The target is a DUF6972 domain-containing protein from Cyanophyceae.

Target sequence: MQRLLQREGFVHVFNDEATMLRVAQAIIENGEFTGIIRNNERYGLYFASAIGYRIDINGSQIPLHYGEIKVTGDKYHVIPRTRPSQ

Starting minibinder: SADEFAQFVRILQNNPAALRDFLDLFRGGQAAYEDYEEAAAARRKKKKKKKKKKKKKKEEEGEGGPTLSQLMRMWFKLRKAERKKIIELLRQLQ

Predicted structure:
């Protein structure tokens, strides 16, 4: 069954690099631990303004207000999301 | 507590690699939408075609000092006032 493959056609992007840097800093300063998923520790923070957008294959955009840092070992990523990872 | 604060500072002072990792993250790590998109696509490809994945295998232990994961856990155990002090010190290094 291939109906769910369509959801792989979206991307999450920060508004710009400066926003990503500011989001990472804000999470370090004010964020919280939200759990461990797939061996990645997750830390995050909600933002009043959109920090990025989810863009689907139709060009529709959904504003993202949650920033997340995921960490494993010595690696990390900063990701804009709508809500904490599940 | 004051003991946890002093311990965190000593760890950073004594572990240059850990300090660099923390400063890199503090000054803004990089997160490409490509990494997120790739992870989502990899989950779908794995159901149709297998791809190499590192999540099944535990990462190797750090050899000399704490990993970033360990630093982050220690950081979020600090009180907010203690974190502010460290943040101010880090800004003076800029």
């Amino acid at each position: 069954m291939q109906r769910l493959l369509q959801r792989e056609g979206f991307v999450h992007v920060f508004n710009d690099e400066a926003t990503m840097l500011r989001v990472a800093q804000a999470i370090i300063e004010n964020g919280e631990f939200t759990g461990i998923i797939r061996n990645n520790e997750r830390y995050g923070l909600y933002f009043a303004s959109a920090i990025g957008y989810r863009i689907d294959i139709n060009g529709s955009q959904i504003p993202l207000h949650y920033g997340e840092i995921k960490v494993t070992g010595d690696k990390y990523h900063v990701i804009p999301r709508t809500r904490p990872s599940q | 507590s004051a003991d946890e604060f002093a311990q965190f500072v000593r760890i950073l002072q004594n572990n240059p690699a850990a300090l660099r990792d923390f400063l890199d993250l503090f000054r803004g790590g990089q997160a490409a939408y490509e990494d997120y998109e790739e992870a989502a696509a990899a989950r779908r490809k794995k159901k149709k075609k297998k791809k190499k994945k590192k999540k099944k295998k535990k990462e190797e232990e750090g050899e000399g000092g704490p990993t970033l994961s360990q630093l982050m856990r220690m950081w979020f155990k600090l009180r907010k006032a203690e974190r502010k002090k460290i943040i101010e010190l880090l800004r003076q290094l800029q």

Every structure and binding outcome here comes from computation, with no experimental measurement behind it.

## Trial 1: E37R and F76H

Binder loop residue E37 had no stable contact, while F76 in helix 3 lay against target G31, E32 and Y43. The pair was inferior by the score, so the starting design remained the parent sequence. The variant could not be placed reliably. A smaller, more polar histidine may have suited that patch poorly, but E37R could also have contributed.

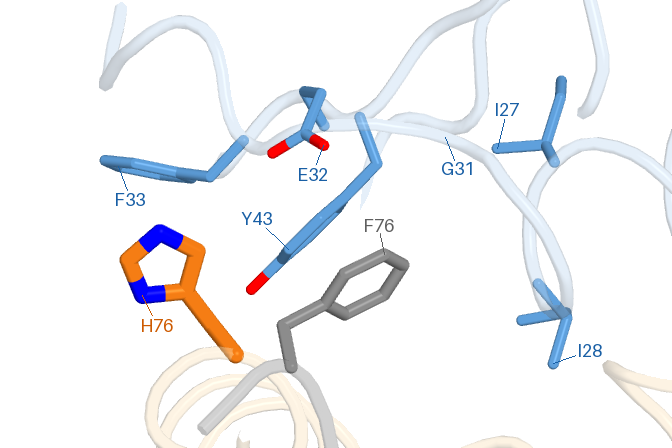
F76H near target G31, E32 and Y43, with the old side chain gray, the new one orange and target residues blue. Dashes in these pictures mark polar contacts in a single prediction; the description keeps to bonds found in a majority of the models.

## Trial 2: Y36E and R44W

In the binder's long loop, Y36 rested on target I79, and R44 sat near the like-charged target R7. Predicted binding was essentially unchanged, and neither edit was kept. The binder shifted, with E36 grazing target K70, W44 finding no lasting partner, and the G29 backbone hydrogen-bonding to target Y76. Losses and gains may have cancelled.

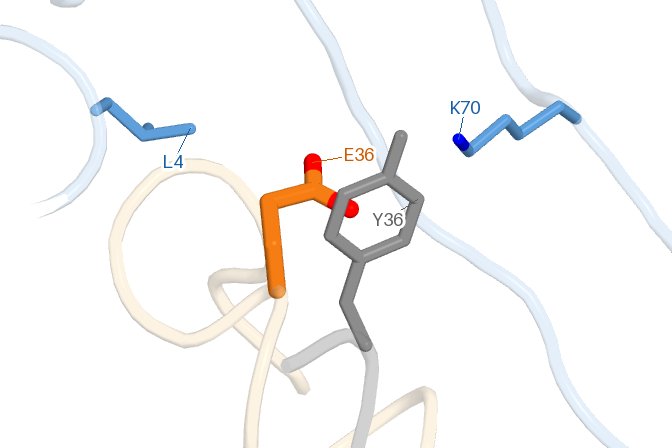
Y36E with target L4 and K70.

## Trial 3: W75V

W75 in binder helix 3 lay against target I28 and hydrogen-bonded to its backbone. The edit was predicted to strengthen binding and entered the parent sequence. Valine only brushed I28, but the binder resettled: F76 reached target I28, K80 met target N30, and R83 hydrogen-bonded to the I28 backbone. The bulky indole had probably kept its neighbours from closing in.

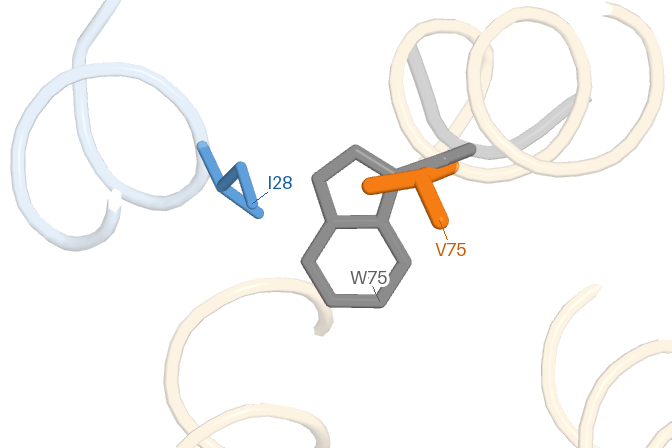
W75V beside target I28.

## Trial 4: A31G and Y33L

Binder loop residue A31 grazed target V78, and Y33 had no persistent contact in the parent sequence. The score stayed about level, and both edits were dropped. L33 settled on target M20, while G31 had no steady partner. A hydrophobic gain may have been offset by glycine's flexibility.

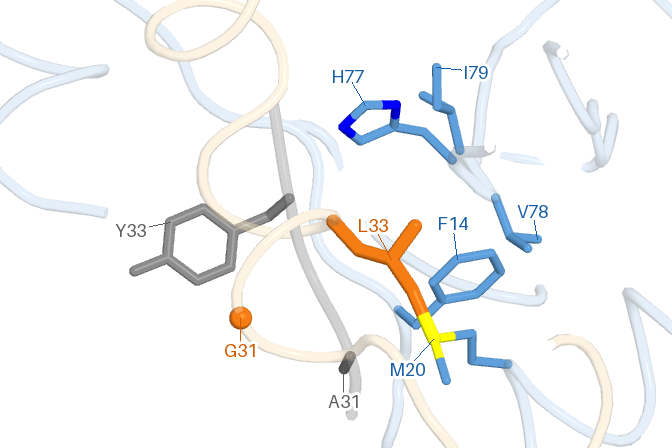
A31G and Y33L with target M20, H77 and V78.

## Trial 5: F26H and K80H

F26 in binder helix 2 covered target Q25 and I28, and K80 in helix 4 leaned on target N30. Together the edits were predicted to weaken binding greatly and were discarded. No dependable pose emerged. Histidine is less hydrophobic than phenylalanine and shorter than lysine, so either edit could have been responsible.

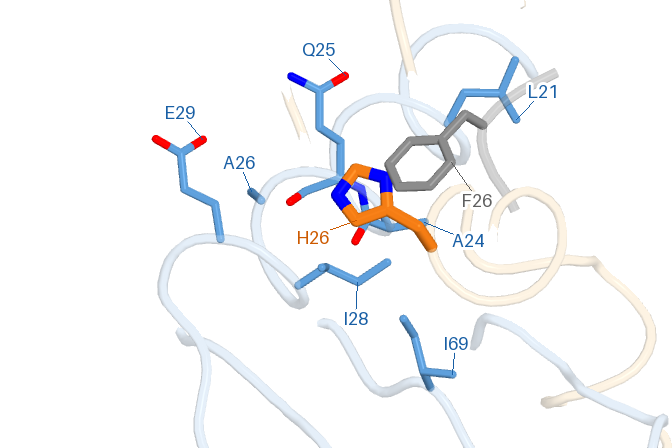
F26H near target Q25 and I28.

## Trial 6: D35E and K57E

Within the binder loop, D35 touched target H12, while K57 had no regular partner. This variant was inferior to the parent sequence by the score. E35 formed a salt bridge with target K70 and E57 stayed free, but binder M72 lost its packing against target I28 and V71. That hydrophobic loss may have outweighed the new charge pair.

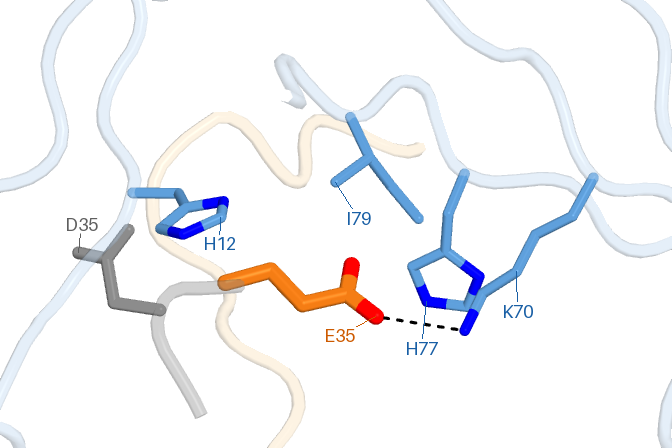
D35E with target H12 and K70.

## Trial 7: D35E

Here binder D35, the loop residue against target H12, was changed alone. Binding was again predicted to weaken, so the parent sequence stood. The bridge to target K70 returned, while binder M72 came off target I28 and binder I87 off target Q25. D35E was thus unfavorable without K57E, perhaps because reaching K70 disturbed the seating of the helices.

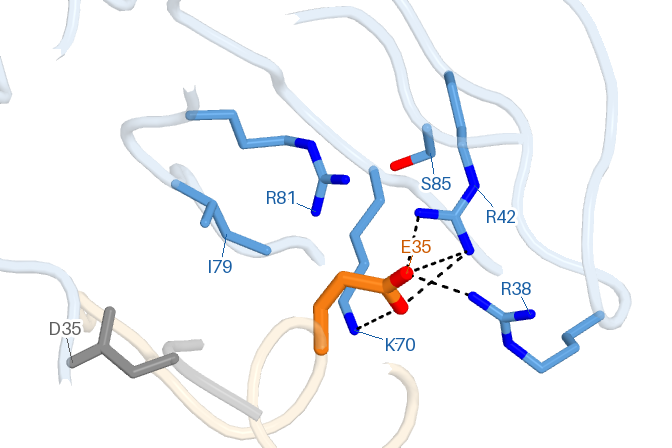
D35E with target K70, I79 and R81.

## Trial 8: K57R and P66H

Binder K57 made no sustained contact, and P66, late in the same loop, skimmed target D74. By the score the pair was inferior, and it was set aside. Neither new side chain engaged the target. The binder's G29 backbone gained a hydrogen bond to target Y76, but M72 and I87 lost target I28 and Q25, respectively. Removing a rigid proline possibly loosened the approach to helix 3, though neither edit was tested alone.

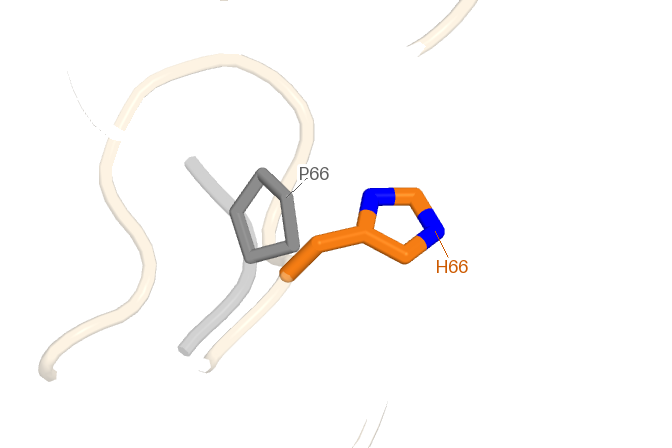
P66H, with no target residue near enough to draw.

## Trial 9: L25Y

L25 in binder helix 2 sat against target Y76. Tyrosine was predicted to weaken binding, and leucine stayed. Y25 touched target A24, I28, I69 and Y76 and hydrogen-bonded to the A24 backbone. However, binder S69 traded a hydrogen bond to target G73 for one to E41, while M72 lost target V71 and I87 lost target Q25. The larger ring seemingly made its contacts at its neighbours' expense.

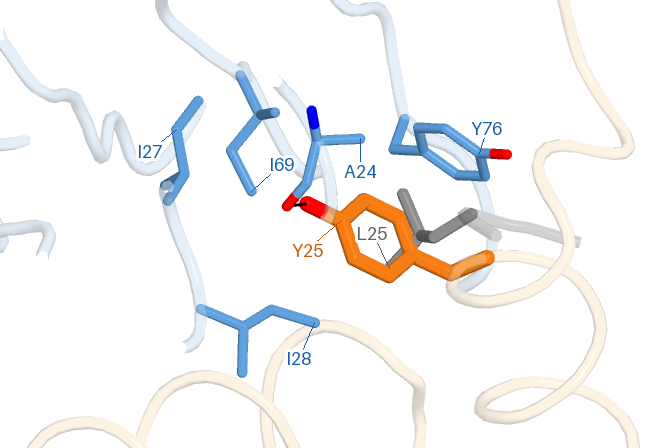
L25Y among target A24, I28, I69 and Y76.

## Trial 10: R27V and D35H

R27 in binder helix 2 lightly touched target L21, and loop residue D35 met target H12. The result was far inferior to the parent sequence by the score. V27 still only grazed L21, and H35 just reached target H77. Binder F26 and M72 both lost target I28, and I87 lost target Q25. That lost packing was a likely cause, but could not be assigned to either edit.

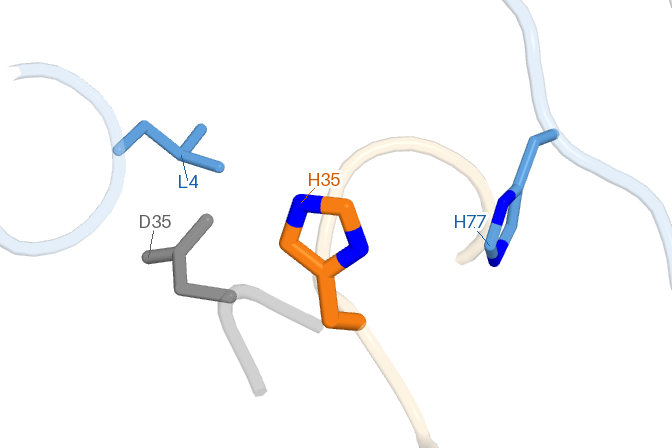
D35H with target L4 and H77.

## Trial 11: S69I

S69, early in binder helix 3, hydrogen-bonded to the target G73 backbone through both its own backbone and its side chain. A large weakening of binding was predicted, and the edit was rejected. There was no trustworthy pose to inspect. Isoleucine lacks the hydroxyl, and its branched bulk probably obstructed the close approach of the backbones.

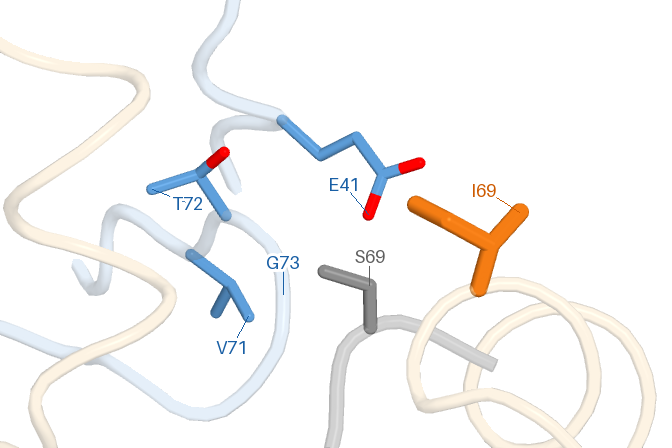
S69I near target E41, V71, T72 and G73.

## Trial 12: F76G

In the parent sequence, F76 of helix 3 spanned target I27, I28, G31, E32 and Y43. Glycine proved far inferior by the score and was not retained. G76 held no stable contact, binder M72 lost target I28 and I69, and K84 lost target E29. New backbone hydrogen bonds from binder F26 and R73 to target Q25 and Y43 did not compensate. The phenyl ring probably anchored this patch, and glycine may also have destabilized the helix.

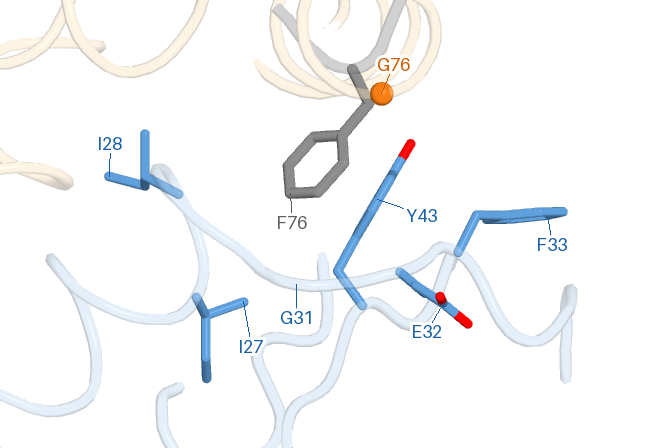
F76G with target I27, I28, G31, E32 and Y43.

## Trial 13: N15Y and A31N

Both positions lay in binder loops, N15 without a steady partner and A31 just touching target V78. The variant was superior by the score and became the parent sequence. Y15 remained unengaged and N31 rested against target H77, although binder M72 lost target I28. Asparagine's longer, polar side chain may have secured the loop along that strand, but an indirect effect of N15Y could not be excluded.

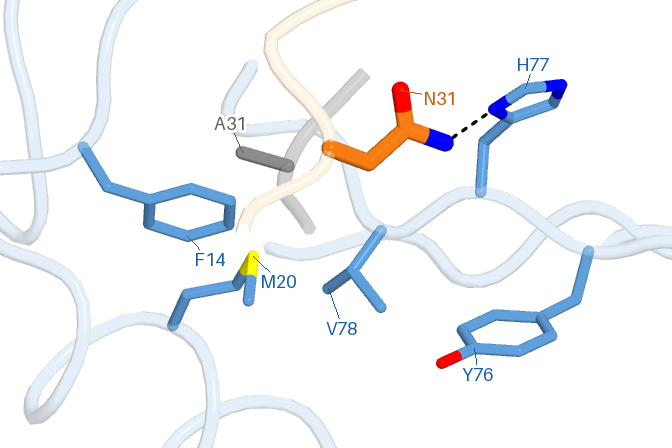
A31N beside target Y76, H77 and V78.

## Trial 14: R83E

R83 in binder helix 4 hydrogen-bonded to the backbone of target I28 and G31 and lay across I28 and E29. The charge reversal was predicted to weaken binding sharply, so arginine stayed. The complex could not be modelled with confidence. Glutamate cannot donate hydrogen bonds to backbone carbonyls, and target E29 probably repelled it.

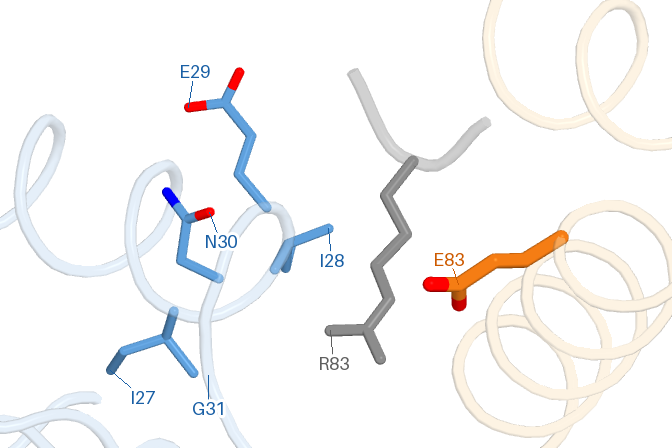
R83E near target I28, E29 and G31.

## Trial 15: D21R and Q30G

D21 in binder helix 2 sat near target D74, another negative charge, and loop residue Q30 brushed target M20. These edits were predicted to strengthen binding, and both joined the parent sequence. In a shifted pose, R21 lay against D74 and formed a salt bridge, G30 grazed target Y76, and binder S69 packed against target G73. Binder R91 lost a hydrogen bond to target Q25. Turning repulsion into attraction was the likeliest explanation, though D21R was never isolated.

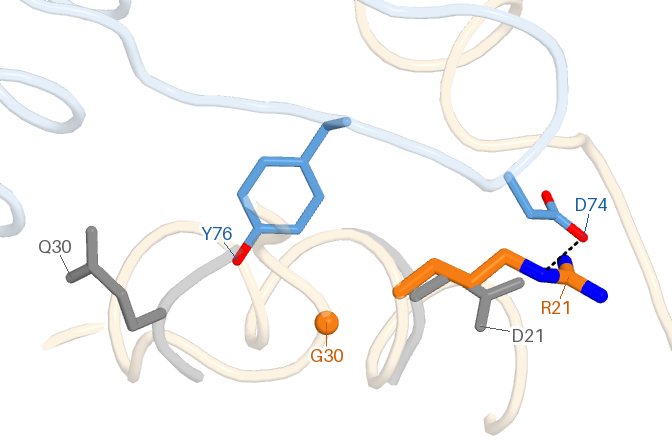
D21R and Q30G with target D74 and Y76.

## Trial 16: E34K

Binder loop residue E34 had no consistent target contact. Reversing its charge left predicted binding about the same, and the parent sequence was retained. K34 found no lasting partner either, suggesting that charge mattered little there.

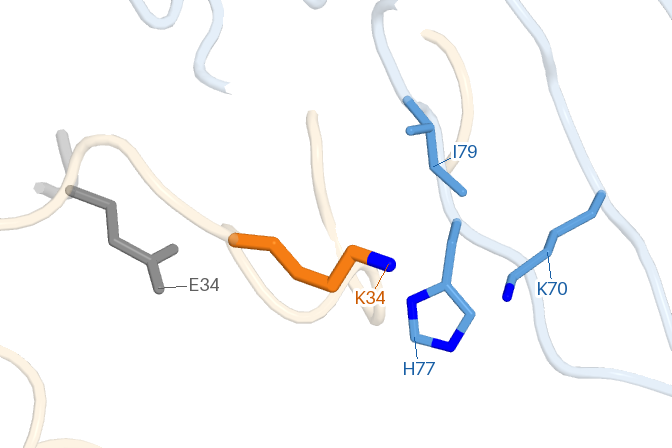
E34K with target K70, H77 and I79.

## The final design and what the predictions favored

The best design came from trial 15 and carried N15Y, D21R, Q30G, A31N and W75V. It was far superior to the start by the score, with a confidently predicted interface.

Final sequence: SADEFAQFVRILQNYPAALRRFLDLFRGGGNAYEDYEEAAAARRKKKKKKKKKKKKKKEEEGEGGPTLSQLMRMVFKLRKAERKKIIELLRQLQ

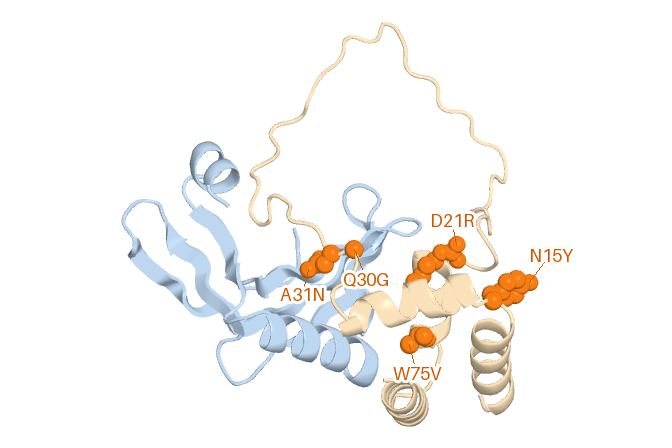
The final complex, with the target pale blue, the binder pale orange and side chains that differ from the start as orange spheres.

The predictions favored a hydrophobic centre, with binder F22, L25, F26, L68, M72, F76 and I87 covering the surface around target I28, Y43, I69, V71 and Y76. Size mattered: phenylalanine was preferred at binder position 76, but leucine outdid tyrosine at 25, and valine outdid tryptophan at 75.

Around that centre, they favored a small serine at binder position 69 against target G73, and an arginine at 83 donating hydrogen bonds to the target backbone. Positive binder residues R21, R73 and K80 paired with target D74, E41 and E32, respectively, while the polar binder N31 lay along target Y76 to V78.

They argued against bulk at binder position 69, an acid at 83, loss of the ring at 76 and replacement of D35 with glutamate. A new salt bridge or hydrogen bond generally did not pay when packing was lost across the helices.